Scientist: The target is a DNA-binding transcriptional regulator from Yokenella regensburgei, possibly just one domain of it: MPEKNEAITIIGEAIKDCGSSCLIYRKKRQRFDVESHQQIFYLIQGSVNVYRKSDDVLTNTVTGPAILGLLQMKMKEKTHYFRCDTDCEMWSLSIHDTNAIFNEKDLWGYAFDLLTHSIYQWYRRSNMIEQKDVYSIVVQHLKYIWEMSTESRTQTSIYSFILRRSHISRSSIHKAICVLKEEGVVKVNRGKLLELSIK

The starting design is an 82-residue minibinder: MKKDLDFLIFFFEVFKGVVEDTKNKKIKKIAENLAKSMFDILLKDMEEKVKNKKDKKEAKKIKKKMKKNLKKFLKFLKKKFK

In silico complex, binder last:
Amino acid sequence: MPEKNEAITIIGEAIKDCGSSCLIYRKKRQRFDVESHQQIFYLIQGSVNVYRKSDDVLTNTVTGPAILGLLQMKMKEKTHYFRCDTDCEMWSLSIHDTNAIFNEKDLWGYAFDLLTHSIYQWYRRSNMIEQKDVYSIVVQHLKYIWEMSTESRTQTSIYSFILRRSHISRSSIHKAICVLKEEGVVKVNRGKLLELSIK
Amino acid sequence: MKKDLDFLIFFFEVFKGVVEDTKNKKIKKIAENLAKSMFDILLKDMEEKVKNKKDKKEAKKIKKKMKKNLKKFLKFLKKKFK
């Protein structure tokens, strides 16, 4: 969304331009979080996976440019951690200094836009998991994969995607996929989603 | 449907935290507009989940609670920036 991209750019450049910010290079698989560092991150390049601390469920994957940690900055308990999915370049700034520059530069309006987006995405993902049965959980995840670009969809393993984002077993996913194939509403090739025609 | 209310309450709690961190009066209108927009989105999503008469009764109950929480948040903003 244009407003999201503008907010990311304005907030990110303010973080970058702050004298106390630091440029950090993080390697693929490196873990970091808001709680341990007491920092917000402006991801310039690379992709970062976001996990719940309580059960290690993958809740989101974020590709730069992006602001990491903004929602958790406003939460009493920091509930998520990050792990680099690629090599990443990012700027870091303390929560304290982030609050200060948001007040000084009048950036809370842009922060509201990013927070609204983040909360709504969390709402949607919670709905995908909180279904009455495994079949419904699988269907919701297939619908999510189907909304991806064709390039992203063809690179996304259905099993890996669902296993990392839920607590259902591989065998349960397989059974649900088999039912969907027999109903003629899904086509899969080498674990990738080719077609989805759910009424 | 209870979870739609829970996310709306969570949204308002986050926004209260932002509002309490600033004295900028321009934030009042931005927060009001975003709060109303999130309310409308969550209400629409909740109402799309109604499948039968039992769901309809629950949705009506939850909608009333959602309206109450929105009114509370808007009153908070008015008090904060009067």

Where do they meet?

Colleague: The binder's first two helices and their connecting loop cover a mostly helical face of the target. That face offers nonpolar and aromatic side chains, including Leu71, Trp108, Phe112, Ile119, Tyr120, Trp122 and Tyr123, alongside polar ones such as Lys74, Asn103 and Glu130. Nothing here is measured in a lab: the structures, and the effect of each substitution, come from computation. Each mutant is compared with the parent, meaning the best design up to that point.

Scientist: Does Phe11→Tyr, in the binder's first helix, leave predicted binding unchanged?

Colleague: Yes, essentially unchanged. Phe11 lies against the target's Thr116 and Ile119. Tyrosine keeps those contacts and adds a hydrogen bond to Thr116, which apparently gains little, perhaps because both partners must give up water to form it. The parent stays.

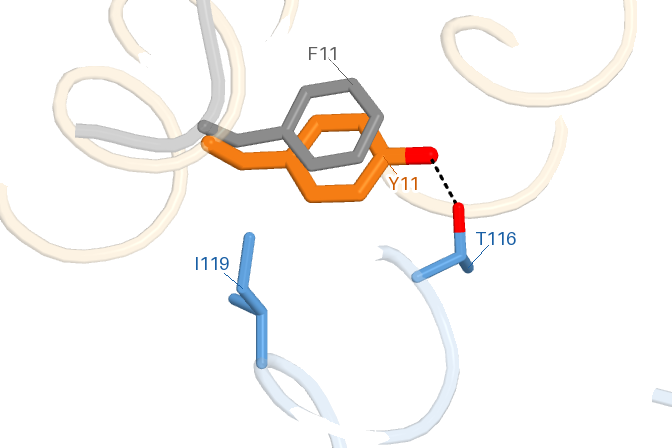
Phe11→Tyr beside Thr116 and Ile119, with the old side chain in gray, the new one in orange and the target's residues in blue. Each close-up shows one of several predicted models, with close polar atoms joined by dashes; only those that persist from model to model count as bonds in the text.

Scientist: How does Asp45→Ile, in the second helix, affect modelled affinity?

Colleague: Predicted affinity decreases. Asp45 hydrogen-bonds to the target's Tyr120 and rests against its Tyr123. Isoleucine still touches Tyr123 but has no side-chain oxygen to accept a hydrogen bond, which probably accounts for the drop. Asp45 is kept.

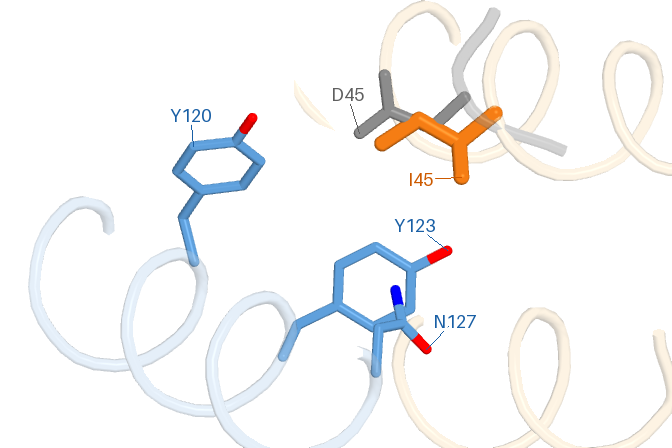
Asp45→Ile with the target's Tyr120, Tyr123 and Asn127.

Scientist: Is predicted binding diminished in the Phe11→Glu mutant?

Colleague: No, it is predicted to be greatly enhanced. Glutamate keeps the contact with the target's Ile119 and gives up Thr116, while the binder's Thr22 eases away from the target's Trp108. Those losses don't explain a gain. Possibly a slimmer, flexible side chain fits here better than either aromatic ring. This mutant becomes the parent.

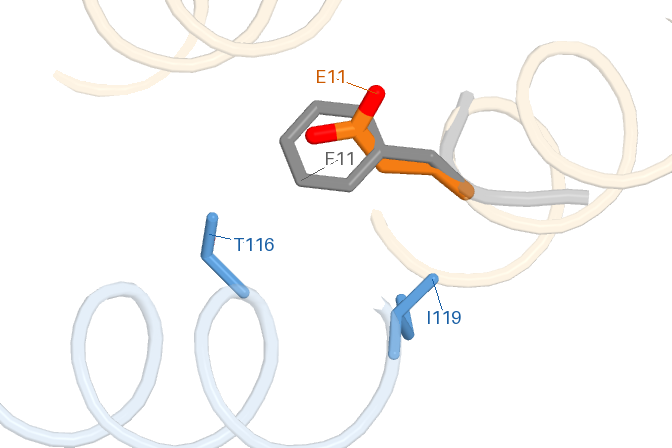
Phe11→Glu with the target's Thr116 and Ile119.

Scientist: What's the expected binding outcome of Asp4→Phe, near the start of the first helix?

Colleague: A large predicted reduction. Asp4 hydrogen-bonds to the target's Tyr123, whereas phenylalanine can only lean against it. The neighbors rearrange too: the binder's Asp45 switches its hydrogen bond from Tyr120 to Tyr123, its Lys49 loses one to the target's Asn127, and its Lys3 leaves Glu130 for Asn127. The ring seems to upset a whole polar network, so Asp4 stays.

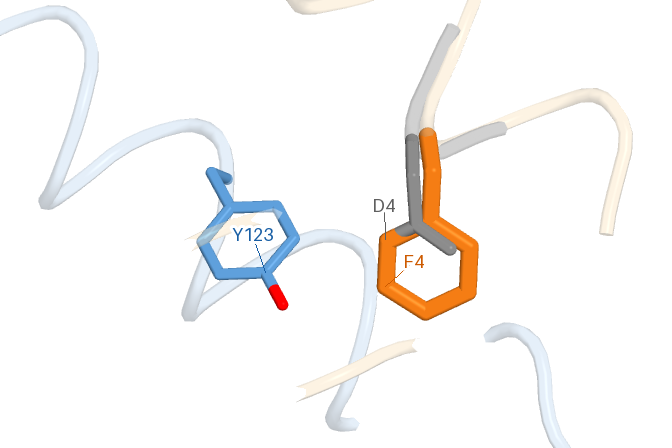
Asp4→Phe beside the target's Tyr123.

Scientist: Does Ser37→Glu, in the second helix, leave computed binding where it is?

Colleague: Yes, about the same. Neither side chain makes a lasting contact with the target, which may be why the added charge matters little. Elsewhere the binder's Thr22 regains Trp108 and its Met38 reaches Ile119, without evident benefit. The substitution is not carried forward.

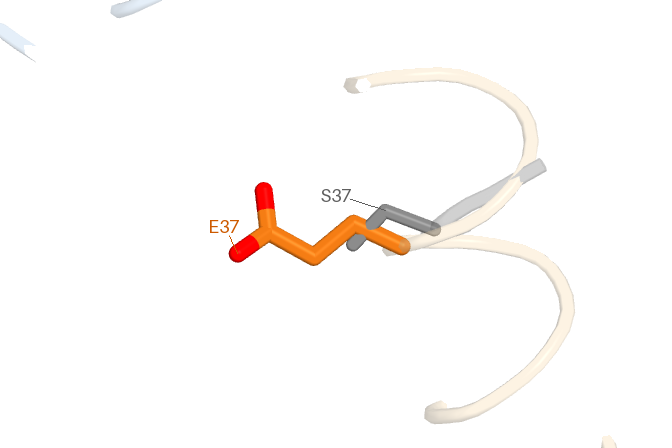
Ser37→Glu, with no target residue near enough to be drawn.

Scientist: Evaluate the effect of Phe10→Leu, in the first helix, on predicted affinity.

Colleague: There is no discernible effect in the prediction. Phe10 nestles among the target's Leu71, Met75, Ile119 and Trp122. Leucine loses Leu71 but keeps the rest, suggesting that this patch needs hydrophobic bulk more than a ring. The parent retains Phe10.

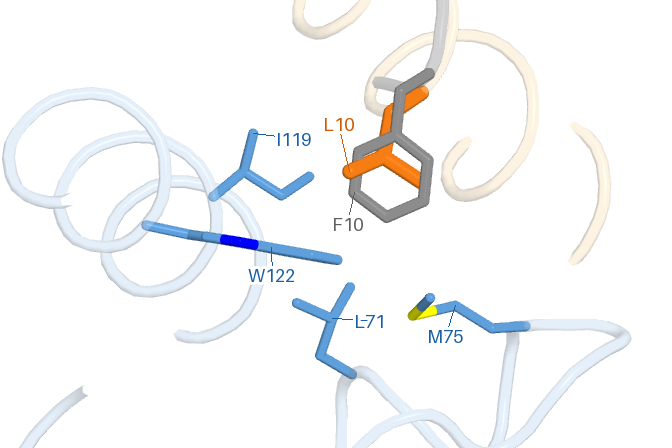
Phe10→Leu among the target's Leu71, Met75, Ile119 and Trp122.

Scientist: Does Thr22→Ala, in the connecting loop, diminish modelled binding?

Colleague: No, predicted binding is enhanced. Thr22 only grazes the target's Asn103 and Trp108, while alanine settles against Trp108. The binder's Lys23 now meets Asn103, forming a backbone hydrogen bond, and its Asn24 lies against the target's Asp106. Removing the branched side chain probably lets the loop sit closer. Ala22 joins Glu11 in the parent.

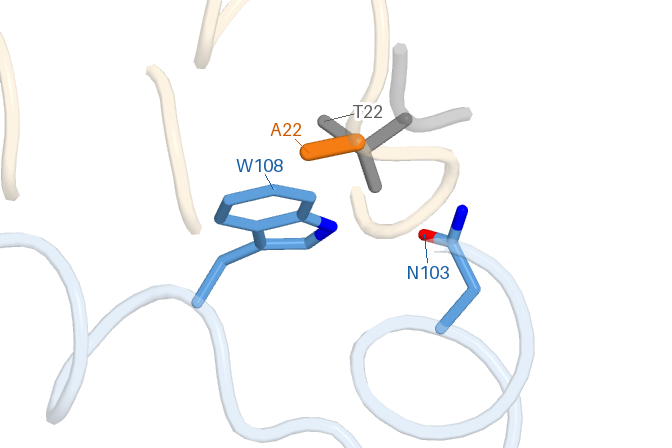
Thr22→Ala with the target's Asn103 and Trp108.

Scientist: What's the predicted binding outcome of Glu11→Met in the first helix, together with Ile30→Val and Leu42→Tyr in the second?

Colleague: A predicted improvement, although each position keeps its target partners: Met11 touches Ile119, Val30 touches Phe112, and Tyr42 touches Tyr120 and Tyr123. Methionine is flexible like glutamate but a more natural neighbor for isoleucine, and tyrosine offers the target's rings a broad face. These are only possibilities, since no substitution is isolated. All three enter the parent.

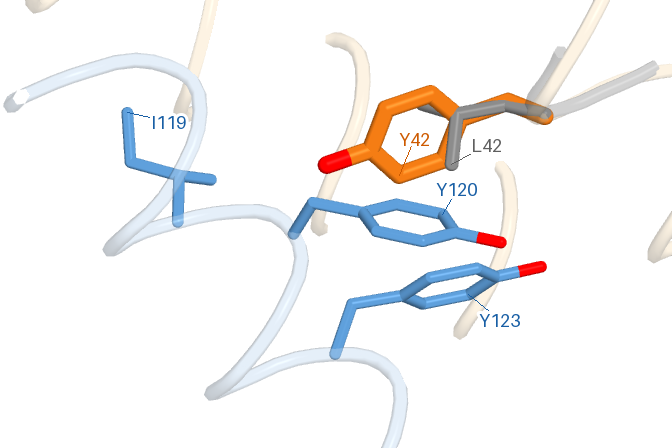
Leu42→Tyr with the target's Ile119, Tyr120 and Tyr123.

Scientist: Does Val30→His leave expected binding unchanged?

Colleague: Yes, much the same. Histidine keeps valine's contact with the target's Phe112, reaches Gly109, and hydrogen-bonds to the Gly109 backbone and to Asp113. Elsewhere the binder picks up contacts with Phe112 and the target's Met1 and Pro2. The new hydrogen bonds may merely replace bonds to water. Val30 remains.

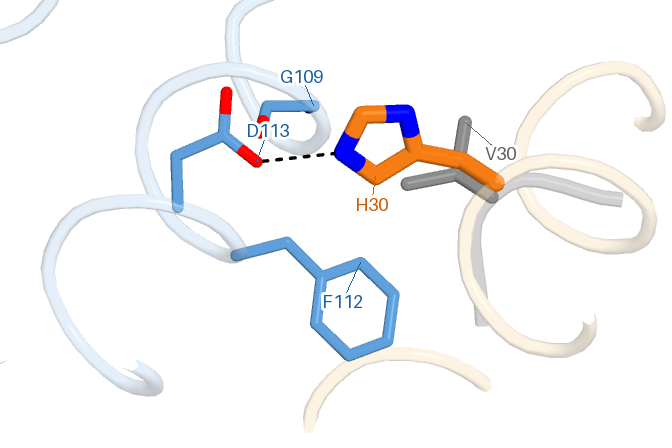
Val30→His with the target's Gly109, Phe112 and Asp113.

Scientist: How do Asp4→Glu and Phe15→His in the first helix, plus Ser37→Glu, affect computed affinity?

Colleague: They have no discernible predicted effect. Glu4 preserves the hydrogen bond to the target's Tyr123, which phenylalanine could not, so an acidic group may be what matters there. His15 keeps Phe15's contact with the target's Phe112 and adds a hydrogen bond to Thr116. Glu37 now bonds to the backbone of the target's Met1, and the binder's Lys3 forms a salt bridge with Glu130. Small effects could be cancelling, and none of these substitutions is kept.

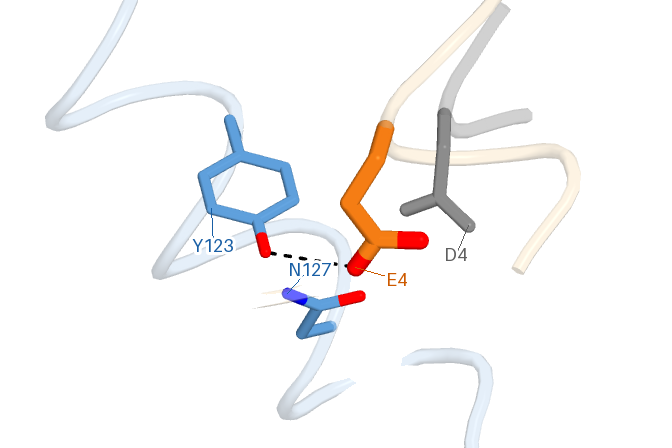
Asp4→Glu with the target's Tyr123 and Asn127.

Scientist: Is modelled binding diminished by Lys23→Glu, in the loop?

Colleague: No, it is predicted to be undiminished, and no better either. Both residues touch the target's Asn103 and make the same backbone hydrogen bond with it. That bond likely doesn't depend on the binder's side chain, so reversing the charge is tolerated. Lys23 stays.

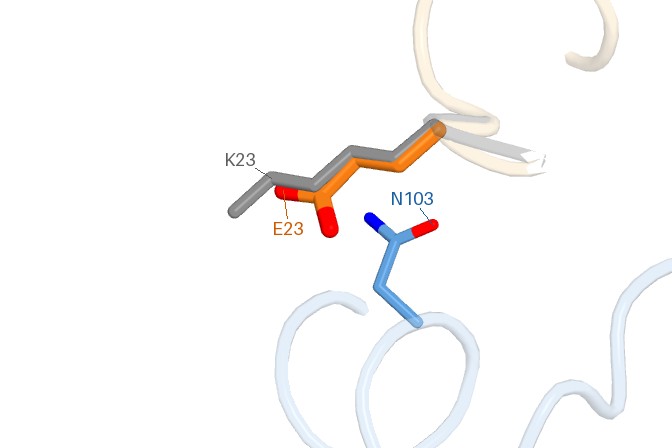
Lys23→Glu beside the target's Asn103.

Scientist: What binding outcome is expected from Ala31→Ile, in the second helix?

Colleague: A predicted reduction. Isoleucine touches the target's Phe112 just as alanine does, but the binder's Ile27, a helical turn away, loses both Trp108 and Phe112. The extra bulk seems to crowd a snug spot and lift its neighbor off. The parent keeps Ala31.

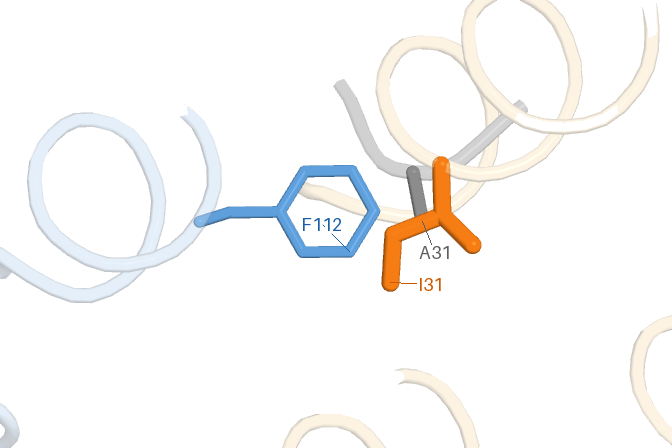
Ala31→Ile against the target's Phe112.

Scientist: Do Val18→Ile and Asp21→Glu in the first helix, along with Val30→Lys, leave predicted binding unchanged?

Colleague: No, predicted binding falls sharply. Ile18 adds the target's Lys74 to valine's partners, Trp108 and Phe112. Glu21 keeps the salt bridge to Lys74 but loses Asp21's backbone hydrogen bond with Asn103 and its contact with Trp108. Lys30 gives up Phe112 for a salt bridge to Asp113 and a hydrogen bond to the Gly109 backbone.

Farther away, the binder's Phe10 loses Leu71 and Ile119 and its Phe7 loses Ser126, while Met11, Leu34 and Met38 gain contacts. That suggests the helices shift on the target, though no single substitution can be blamed. The parent is unchanged.

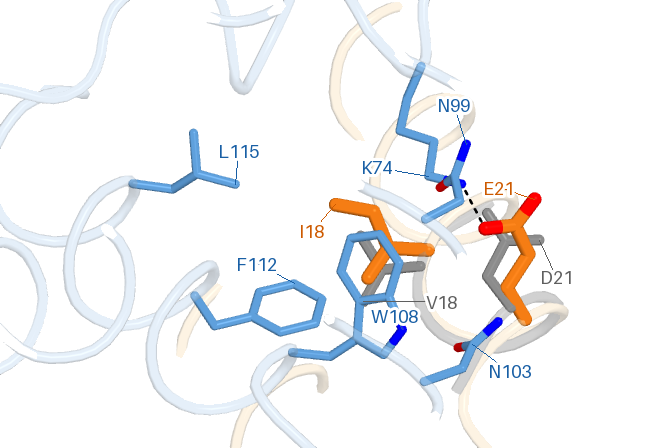
Val18→Ile and Asp21→Glu with target residues including Lys74, Asn103, Trp108 and Phe112.

Scientist: Evaluate the effect on modelled affinity of Val18→Met, combined with Ile41→Leu and Asp45→Ile in the second helix.

Colleague: Predicted affinity decreases. Met18 reaches beyond Trp108 and Phe112 to the target's Lys74, Ala111 and Leu115, but the binder's Val14 loses Lys74 and Leu115, so the gain is partly an exchange. Leu41 touches the target's Tyr120 as isoleucine does, while the binder's Tyr42 loses it. Ile45 again cannot hydrogen-bond to Tyr120. Since Asp45→Ile is unfavorable alone in an earlier parent, it is a plausible contributor here. None is carried forward.

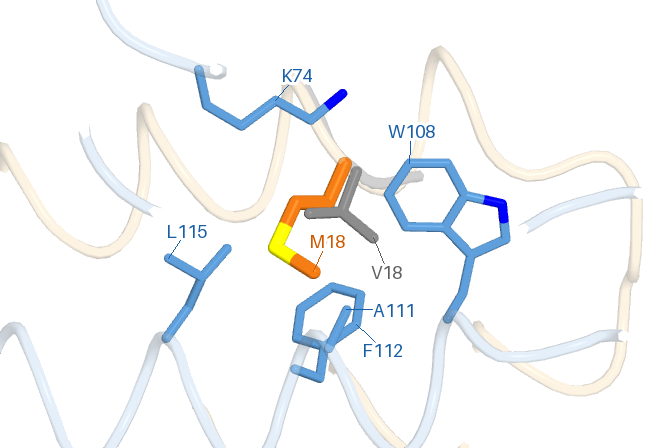
Val18→Met with the target's Lys74, Trp108, Ala111, Phe112 and Leu115.

Scientist: Is computed binding diminished with Phe15→His by itself?

Colleague: No, it holds about level in the prediction. Histidine stays against the target's Phe112 and again hydrogen-bonds to Thr116. As with Tyr11, a bond to that threonine brings no evident gain; here it may only offset a less hydrophobic ring. Phe15 remains.

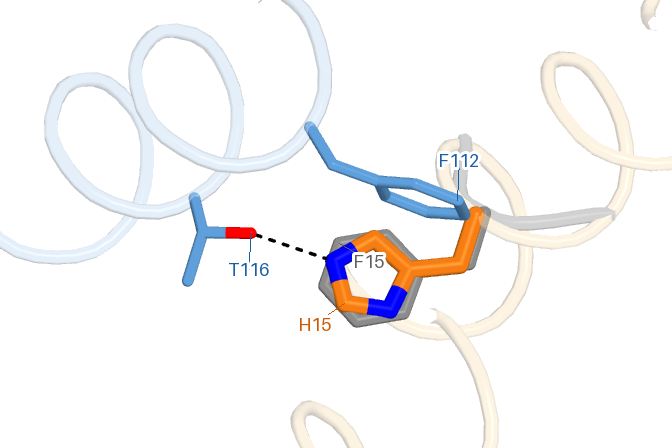
Phe15→His with the target's Phe112 and Thr116.

Scientist: What's the predicted binding outcome of Val18→Ala?

Colleague: No meaningful shift is predicted. Alanine still touches the target's Trp108 and Phe112. The binder's Val19 also reaches Phe112, perhaps making up for the lost bulk, and its Lys3 forms a salt bridge with Glu130. A small side chain appears sufficient at position 18, and the parent keeps valine.

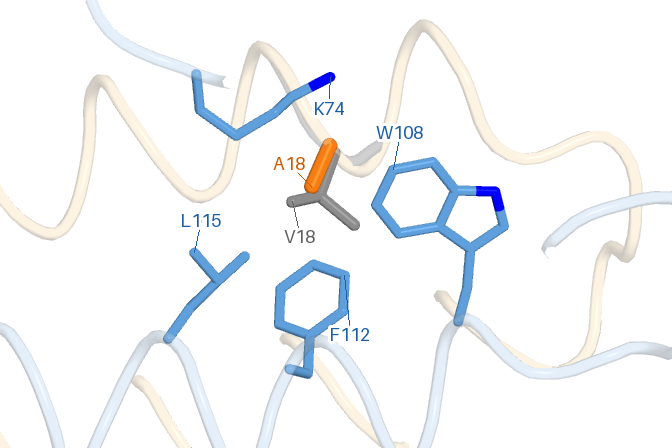
Val18→Ala with the target's Lys74, Trp108, Phe112 and Leu115.

Scientist: Which design comes out best overall?

Colleague: The one carrying Phe11→Met, Thr22→Ala, Ile30→Val and Leu42→Tyr. Its interface is modelled with confidence, and its predicted binding is far better than the starting design's.

Its sequence is: MKKDLDFLIFMFEVFKGVVEDAKNKKIKKVAENLAKSMFDIYLKDMEEKVKNKKDKKEAKKIKKKMKKNLKKFLKFLKKKFK

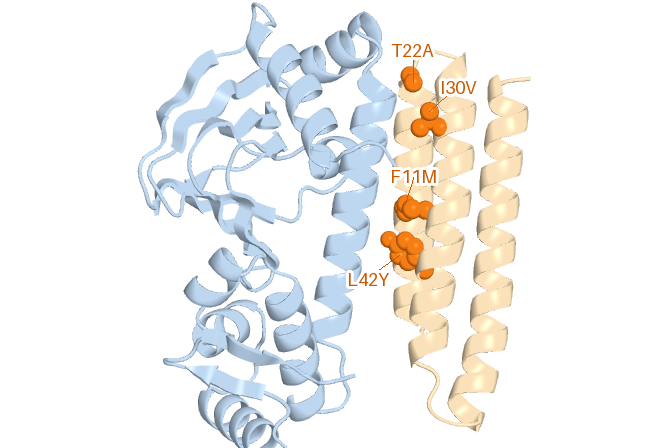
The whole final complex, with the target in pale blue, the binder in pale orange and the side chains that differ from the start as orange spheres.

Scientist: So what does this target want from a binder?

Colleague: The predictions favor a hydrophobic center with particular polar contacts at either end. The binder's Phe7, Phe10 and Val14 cover the stretch formed by the target's Leu71, Ile119 and Trp122, with leucine acceptable at 10. Position 11 does better with flexible glutamate or methionine than with phenylalanine or tyrosine.

Around the target's Trp108 and Phe112, a close fit is favored: alanine at binder positions 22 and 31, valine or alanine at 18, and support from Phe15, Ile27, Val30 and Leu34. At that end, the binder's Asp21 pairs with the target's Lys74, and the loop hydrogen-bonds to Asn103 and Asp106. At the other, the target's Tyr120 and Tyr123 are covered by the binder's Met38, Ile41 and Tyr42, and favor acidic hydrogen-bond partners at 45 and 4. Positions 23 and 37 tolerate a change of charge.

The predictions argue against nonpolar replacements at 4 and 45 and added bulk at 31. Enlarging 18 or lengthening 21 also deserves caution, though that evidence comes only from combined substitutions. Extra hydrogen bonds to the target's Thr116, Gly109 or Asp113 bring no predicted gain, so the favored course is to preserve the existing polar contacts and refine the fit around them.